# Swapping interface residues in a nanobody against TeaD

The target was the TRAP-T-associated universal stress protein TeaD: MSVFRRILLPLDLTDKHDKALEIAASLAQLSGGEVTLLHVIELIPDLPREEQPDFYDALEKQARQHLQELARRLQEKQVPWHIVILYGQRADEVITYASENAMDLIVLSSHKVDLEKPLTGWATMSYKIGILAQCPVLLVK

The starting binder was a nanobody (VHH), numbered sequentially along its chain: EVQLVESGGGLVQAGESLRLSCAASGSIDDALLVGWYRQPPGKQREGVAAIASEDFKVYAESVKGRFAISKANAKNTVYLQMNSLRPEDTAVYYCKVVDYGGSYWGQGTQVTVSS

Folding the sequences together gives this model.
């Protein structure tokens, strides 16, 4: 019936998400669905969030301000949106969130890959999400 | 992967300034976040400053107003300008880069501030 009504858009804090945002918004418009903007803040090794709350709170505040700018674009297109900020390992948190919240599509922004080194850095995280997620994953190049 | 080399540490007196540099072996244009962390003697590593863009900088409360982080993408280098140094700023300072593939740490550079 209706597919792609609960769309997850994991984002970093760069400006390189325009295509992914537009595709997610268009799919939500067609389905009558919504978009969740998600960012994962990585924890400092051996430093739980509780040990330096002011530093992590500042990171979260800045991340939220960035995501709110993107949410404004969804609002202008009359697409319902949510902002979620998580702490942990980026790929793991995306996979877990999508499963626990019954997301029916993950739209991933993809960076250019070095054809001589396609399995380094970015490619590793995208492969982990693409293989382990329990819902469709759309890679936007 | 990306390798990071910190430099600019040393021994200084309270009130003086130092500038730390973190040179990356590859491009940091696409880095999600770049930051400086420090480990004081006998203590856990703590966050000092982080930058994603000129509009996204955070500082620990203890260094706000004294330290400034910046990123020179053309040189694949991140800087930490440390002004009005205090003895409690004594630590090994580490650079960290977060990209899509994971996070990477430098080897650290010692900063010692004598009273």
């Amino acid at each position: 019936m209706s597919v792609f009504r609960r769309i997850l858009l994991p984002l970093d804090l760069t400006d390189k998400h325009d295509k992914a945002l537009e595709i997610a918004a268009s799919l939500a418009q067609l389905s009558g669905g919504e978009v969740t903007l998600l960012h994962v803040i990585e924890l400092i090794p051996d430093l739980p969030r509780e040990e330096q709350p002011d530093f992590y709170d500042a990171l979260e505040k800045q991340a939220r301000q960035h995501l709110q700018e993107l949410a404004r674009r969804l609002q202008e297109k009359q697409v319902p949106w949510h902002i979620v900020i998580l702490y942990g390992q980026r790929a793991d948190e995306v996979i877990t969130y999508a499963s626990e919240n019954a997301m029916d599509l993950i739209v991933l922004s993809s960076h250019k890959v070095d054809l001589e080194k396609p399995l380094t850095g970015w490619a590793t995280m995208s492969y982990k999400i693409g293989i382990l997620a329990q819902c469709p994953v759309l890679l936007v190049k | 992967e990306v390798q990071l080399v910190e430099s600019g540490g040393g021994l200084v007196q309270a009130g003086e300034s130092l500038r730390l540099s973190c040179a990356a072996s590859g491009s940091i244009d696409d880095a999600l976040l770049v930051g400086w962390y420090r480990q004081p003697p006998g203590k856990q590593r703590e966050g000092v400053a982080a930058i994603a863009s000129e509009d996204f900088k955070v500082y620990a409360e203890s260094v706000k107003g004294r330290f400034a982080i910046s990123k020179a993408n053309a040189k694949n280098t991140v800087y930490l300008q440390m002004n009005s140094l205090r003895p409690e700023d004594t630590a090994v300072y580490y650079c960290k880069v977060v990209d899509y593939g994971g996070s990477y740490w430098g080897q650290g550079t010692q900063v010692t501030v004598s009273s």

In the starting complex, the binder's CDR1 and CDR3 met the target around D12, K16, H111 and R90. CDR2 lay against target L13 and the helix running through F55, L59 and Q62, while framework residues reached the target's I44/P45 loop. All structures and binding changes here were computed, not measured. Each mutant was built on the current lead and compared with it.

## G101I/G102Y

In the binder's CDR3, G101 only grazed target R90, while G102 made a backbone hydrogen bond to it. Compared with the starting design, G101I/G102Y produced looser predicted binding. The mutant could not be placed on the target with confidence. Glycine allows backbone angles that other residues resist, so two bulky replacements may have distorted the loop.

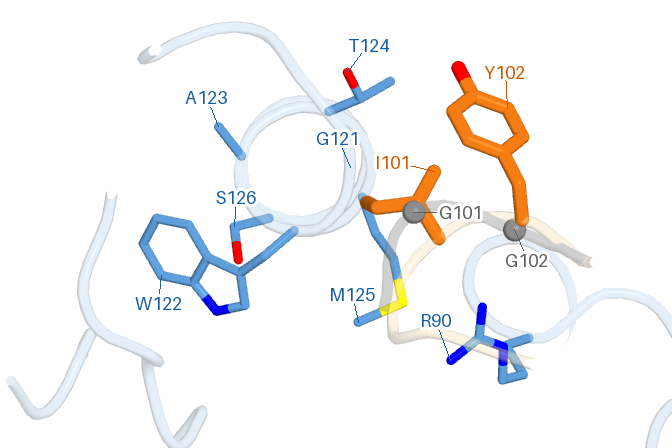
G101I/G102Y laid onto the earlier pose near target R90, W122 and M125, with old side chains gray, new ones orange and target residues blue. Dashes in these pictures mark polar contacts in a single prediction; the discussion ignores those that don't recur across predictions.

## L32I/F56L

Binder L32, in CDR1, rested against target D12 and R90; F56, in CDR2, lay on target L13, Q62 and A63. The L32I/F56L mutant's predicted grip was looser than before. I32 kept only target D12, L56 kept only target L13, and binder D99 lost its backbone hydrogen bond to target R90. The weakened hold on that arginine may have mattered.

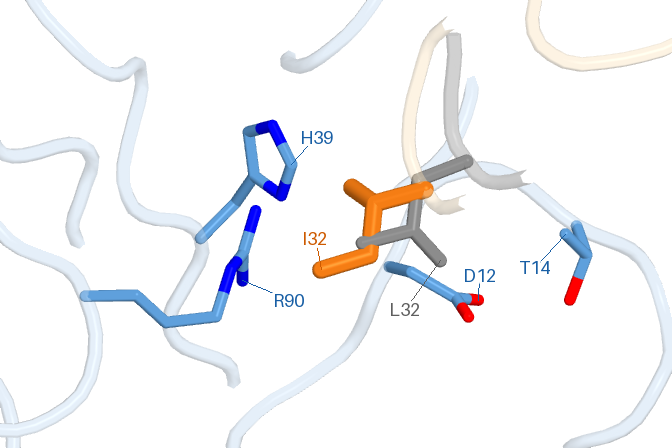
Binder L32I beside target D12, T14, H39 and R90.

## L32D/Y100W

Binder L32 was swapped along with CDR3's Y100, which hydrogen-bonded to target D12 and H111. With L32D/Y100W, predicted affinity rose sharply, and this mutant became the current lead.

D32 formed a salt bridge with target R90 and a hydrogen bond to the target's L13 backbone, despite sitting near the like-charged target D12. W100 kept a hydrogen bond to that aspartate and spread over target L108, S109, H111, W122 and M125. Charge pairing and the broader indole ring both plausibly helped, but their shares could not be separated.

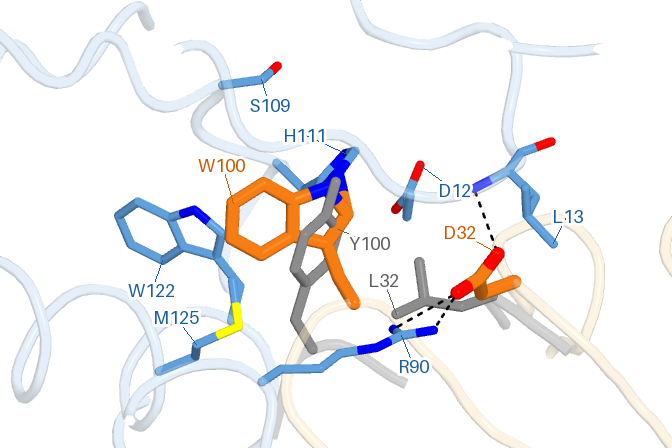
Binder L32D/Y100W among target D12, L13, R90, H111, W122 and M125.

## D32W/W100N

Binder D32 held the salt bridge to target R90, and W100 covered the patch around target L108 and M125. The predicted consequence of D32W/W100N was weakened binding. W32 touched target D12, L13 and H39 but had no charge to offer the arginine, and the small, polar N100 merely brushed its neighbours. Either loss could have been responsible.

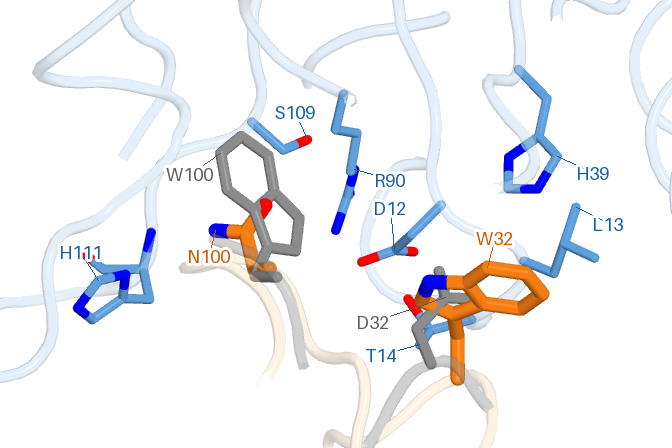
Binder D32W/W100N near target D12, H39, R90 and H111.

## A52S/G101L

Binder A52, in CDR2, sat against target L13, and G101 skimmed target G121, W122 and M125. Carrying A52S/G101L, the binder formed a weaker modelled interaction than the current lead. L101 settled onto those three residues and S52 hydrogen-bonded to target Q62, but binder F56 came away from target L13 and A63. Other hydrogen bonds came and went, leaving no clear cause.

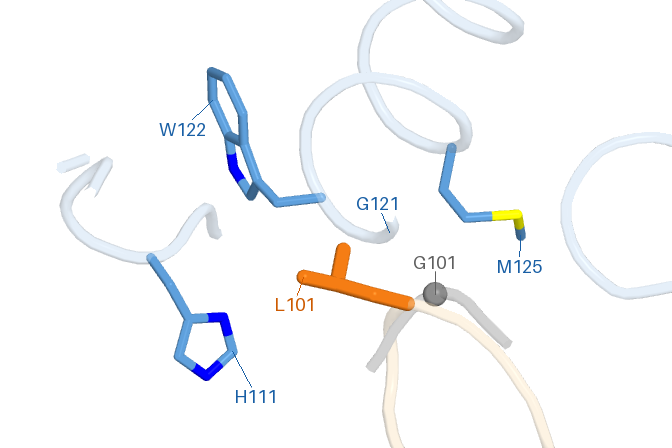
Binder G101L beside target G121, W122 and M125.

## D32I/F56L

Binder D32 paired with target R90, while F56 lay across target L13, Q62 and A63. Relative to the current lead, D32I/F56L produced much looser predicted binding. No reliable binding arrangement emerged. Isoleucine cannot form a salt bridge, which offered a likely explanation, though the smaller residue at 56 may have contributed.

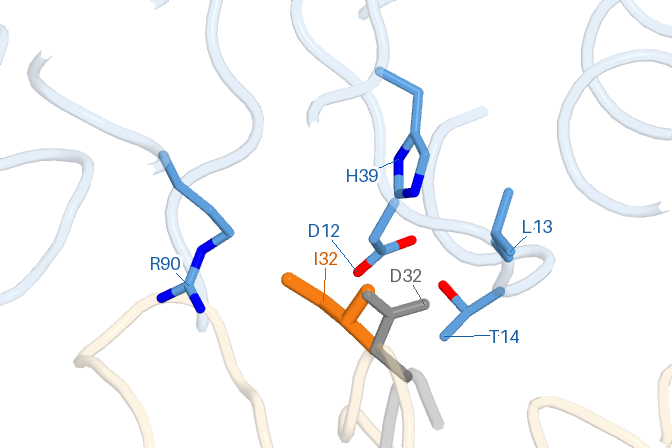
Binder D32I near target D12, L13 and R90.

## F56L/W100Y

This mutant changed two binder aromatics: F56 on target L13, Q62 and A63, and W100 between target D12, L108 and M125. Its modelled grip was looser than before. L56 touched only target Q62. Y100 retained target D12, W122 and M125 but lost L108, S109 and H111, suggesting that a single ring covered this patch less well than an indole.

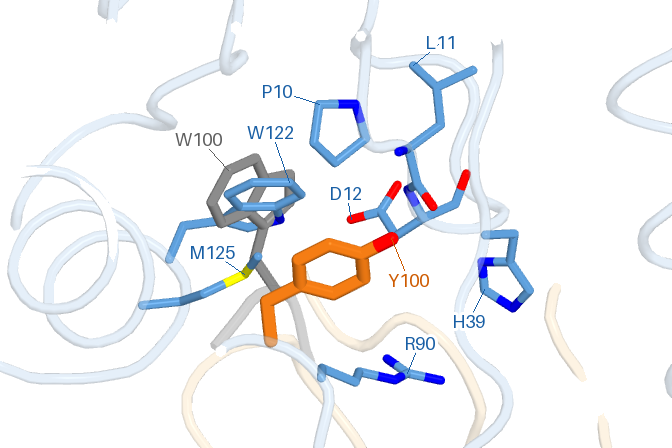
Binder W100Y among target P10, D12, W122 and M125.

## F56E/W100Y

The same binder positions were swapped again, F56 beside target Q62 and W100 beside target M125. With F56E/W100Y, affinity was predicted to fall. E56 kept only target Q62, and Y100 held only target S109, through packing and a backbone hydrogen bond. Reduced coverage at 100 was again a plausible cause, though several contacts elsewhere also disappeared.

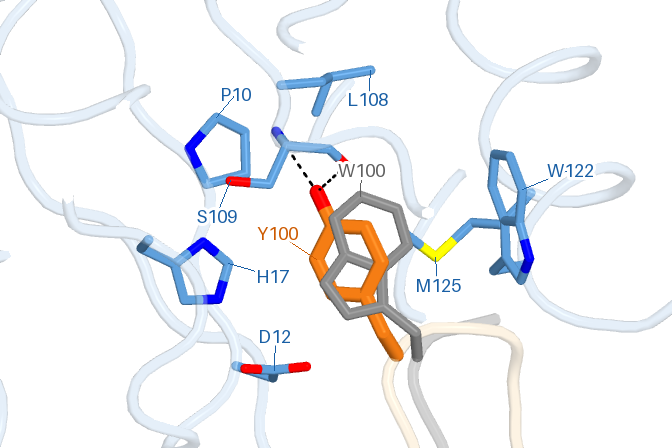
Binder W100Y near target D12, L108, S109 and M125.

## D32K/S103N

Binder D32 bridged to target R90, and CDR3's S103 hydrogen-bonded to target E42. The computed consequence of D32K/S103N was weakened binding. The binder shifted, leaving K32 without a stable partner and N103 against target P45. Binder D99 took over the salt bridge to target R90. Lysine might have seemed a match for target D12, but repulsion from the arginine probably counted for more.

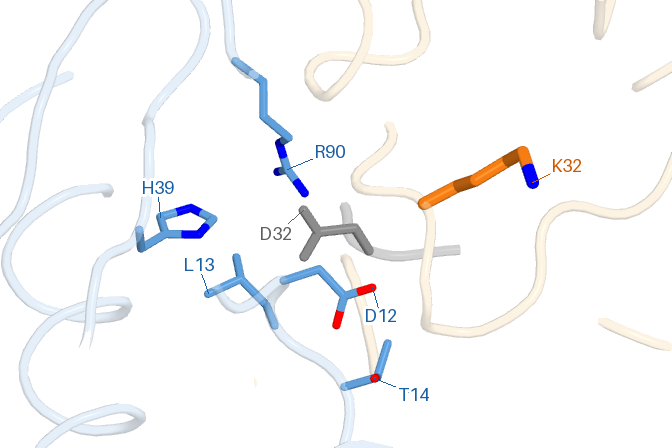
Binder D32K near target D12, H39 and R90.

## F56Y/Y59N

Binder F56 contacted target L13, Q62 and A63, whereas Y59, also in CDR2, only grazed target F55. Carrying F56Y/Y59N, the binder made a weaker predicted interaction than the current lead. Y56 retained only target Q62, N59 stayed peripheral, and binder Q44 lost its hydrogen bond to the target's D46 backbone. These scattered changes did not single out either swap.

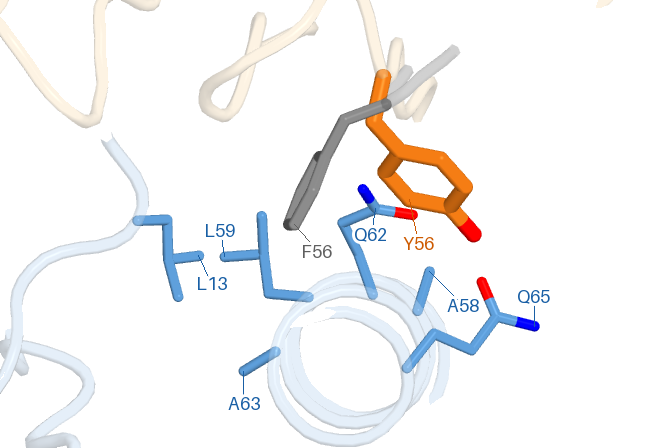
Binder F56Y beside target L13, Q62 and A63.

## D32P/Y59R

Binder D32 engaged target R90 and the L13 backbone; Y59 lay at the edge of target F55. Against the current lead, D32P/Y59R produced far looser modelled binding. P32 touched only target D12, and R59 remained marginal. Proline removed both the salt bridge and the hydrogen bond and may have constrained CDR1, making it the likelier cause.

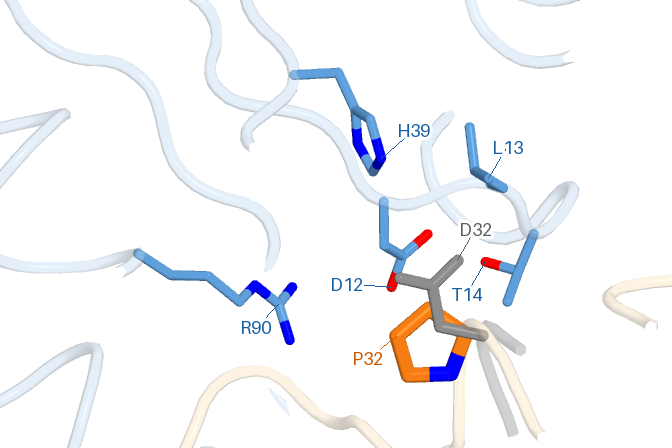
Binder D32P near target D12, L13 and R90.

## K57L/V58Y

In CDR2, binder K57 skimmed target Q62, while V58 nestled against target F55, A58 and L59. The K57L/V58Y mutant's predicted grip was much looser than before. L57 found no lasting partner, Y58 reached only target F55, and binder A52 and F56 both left target L13. Tyrosine was probably too large for valine's place on the helix and displaced the loop.

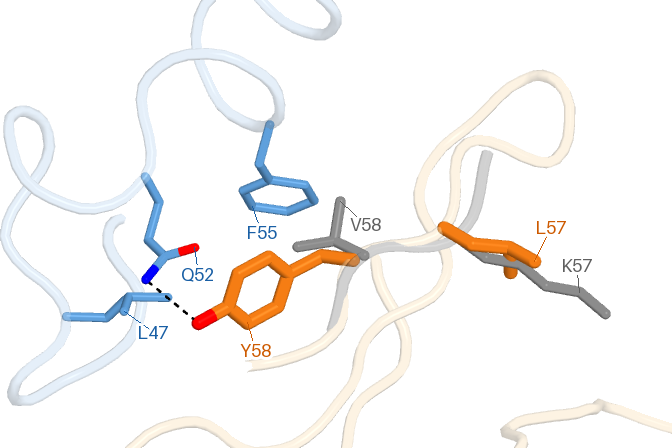
K57L/V58Y near target L47, Q52 and F55, with the old binder laid onto the new pose.

## F56N/Y59D

Binder F56 spanned target L13, Q62 and A63, and Y59 just reached target F55. With F56N/Y59D, computed affinity fell. N56 lay against target Q62 and gained a backbone hydrogen bond to it, while D59 made little contact. Every mutant that changed binder Y59 had fared worse, so it may have supported the binder's own structure, but it was never swapped alone.

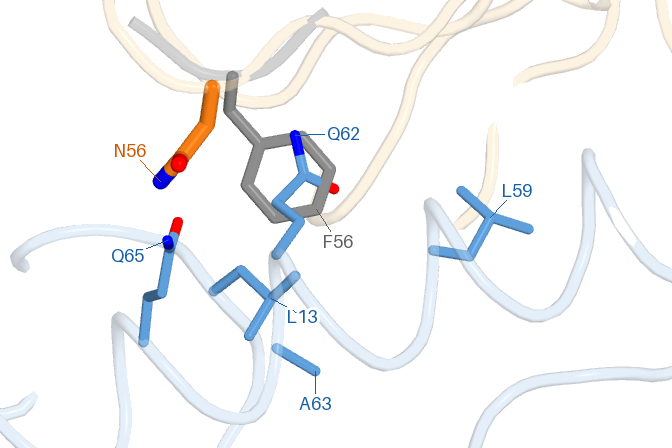
Binder F56N beside target L13, Q62 and A63.

## D32E/F56L

Binder D32 supplied the charge facing target R90, and F56 the ring over target L13, Q62 and A63. The predicted consequence of D32E/F56L was preserved binding, and the current lead stayed. E32 kept the salt bridge and hydrogen-bonded to target H39; L56 touched only target Q62.

The comparison with D32I/F56L was informative, because the two differed only at 32. Glutamate fared far better there than isoleucine, supporting a preference for an acid. The ring at 56 also looked dispensable.

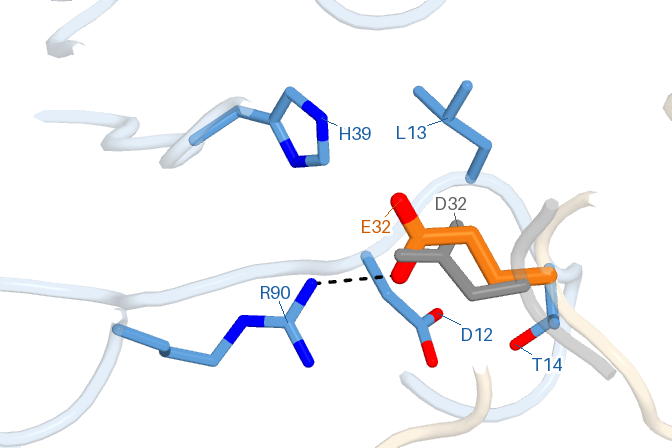
Binder D32E among target D12, L13, H39 and R90.

## V98T/G101D

In CDR3, binder V98 grazed target E42 and R90, and G101 skimmed target G121, W122 and M125. Carrying V98T/G101D, the binder formed a stronger predicted interaction, and the mutant became the current lead.

T98 remained peripheral, but D101 packed against target T124 and hydrogen-bonded to the target's M125 backbone. Binder W100 gave up its hydrogen bond to target D12 and its contact with W122, gaining a hydrogen bond to the target's S109 backbone. A carboxylate suits an exposed backbone NH, which may explain the gain, although T98 could have contributed.

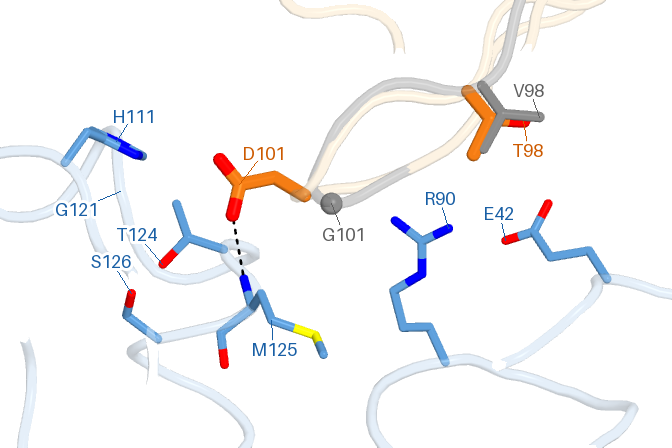
Binder V98T/G101D near target E42, R90, T124 and M125.

## E54D/K57T

Binder E54, in CDR2, had no consistent target partner, and K57 only brushed target Q62. Compared with the current lead, E54D/K57T produced equivalent predicted binding and was not kept. D54 hydrogen-bonded to target Q62, while T57 made no stable contact. Binder S53 bonded to the target's L13 backbone, but three other binder residues stopped packing on that leucine, so gains and losses may have cancelled.

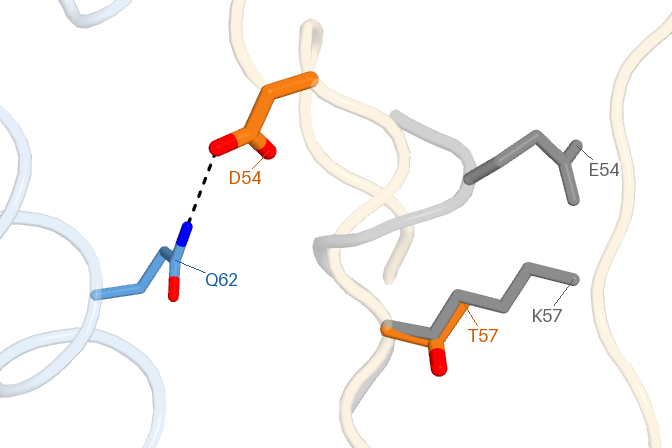
E54D/K57T near target Q62, with the old binder laid onto the new pose.

## E54D/F56S

Binder E54 lacked a steady contact, while F56 still lay on target L13, Q62 and A63. The E54D/F56S mutant's modelled grip was tighter than before, and it became the current lead.

S56 hydrogen-bonded to target Q62 through both side chain and backbone, while binder D54 found no regular partner. Binder A52 moved from target L13 to Q62, and S53 met target T14. Since E54D had brought no gain alongside K57T, serine was the likelier contributor, perhaps because its small hydroxyl let the loop settle against the glutamine.

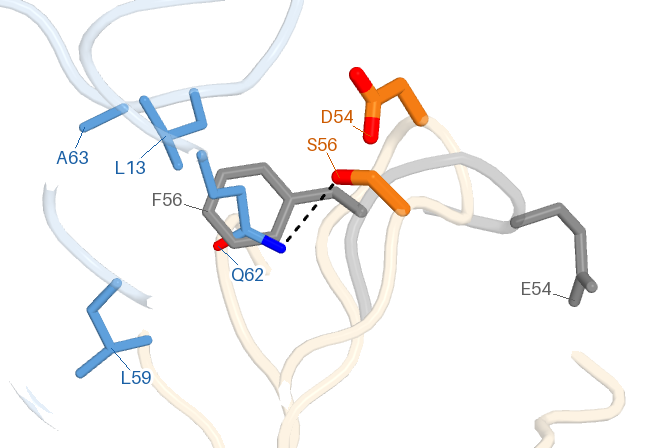
Binder E54D/F56S beside target L13, L59, Q62 and A63.

## A52L/W100Y

Binder A52 touched target Q62, and W100 sat among target P10, L11, D12, H17, L108 and M125, bonded to the S109 backbone. With A52L/W100Y, predicted affinity fell steeply. L52 added target L59, but binder S56 lost its backbone hydrogen bond to target Q62. Y100 kept the S109 bond yet missed target P10, L11 and L108. Crowding in CDR2 and poorer filling of the pocket probably both played a part.

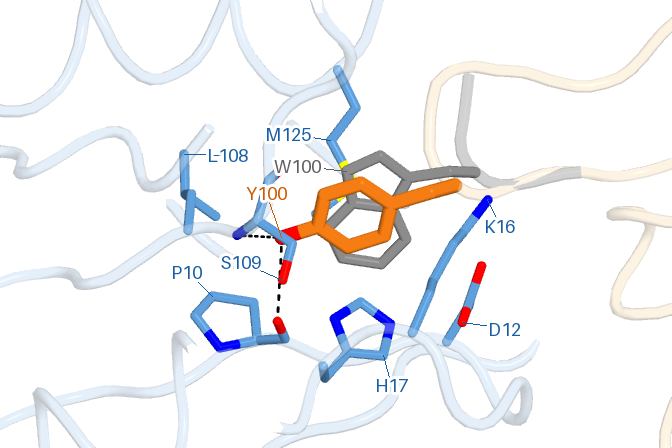
Binder W100Y among target P10, D12, H17, L108 and M125.

## What the predictions favor against TeaD

The best design was the E54D/F56S mutant, which carried L32D, E54D, F56S, V98T, Y100W and G101D relative to the start. It had a confidently modelled interface and far better predicted binding than the starting nanobody.

Its sequence was: EVQLVESGGGLVQAGESLRLSCAASGSIDDADLVGWYRQPPGKQREGVAAIASDDSKVYAESVKGRFAISKANAKNTVYLQMNSLRPEDTAVYYCKVTDWDGSYWGQGTQVTVSS

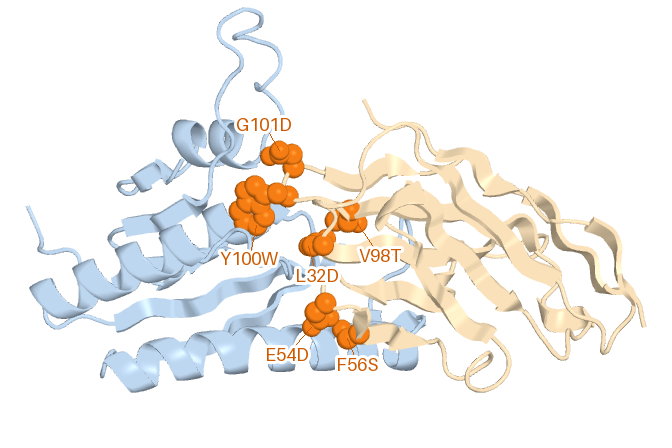
The final complex, with the target pale blue, the binder pale orange and side chains that differ from the start as orange spheres.

The predictions favored an acid at binder position 32, aspartate or glutamate, to pair with target R90 despite the nearby D12. At binder 100 they favored tryptophan, filling the pocket lined by target P10, L11, L108 and M125, with an aspartate at 101 to meet the target's M125 backbone.

Along the target's helix, they favored compact binder residues: alanine at 52, serine at 56 to hydrogen-bond with target Q62, and valine at 58 against target F55, A58 and L59. Binder Y37, R45 and W105 covered the target's I44/P45 loop, and binder K96 and S103 engaged target E42, though most of these supporting positions went untested.

Because swaps came in pairs, the cautions are inferences. The predictions argued against hydrophobic, basic or proline residues at binder 32, smaller side chains at 100, bulk at 52 or 58, large hydrophobic residues at 101 and 102, and replacing Y59.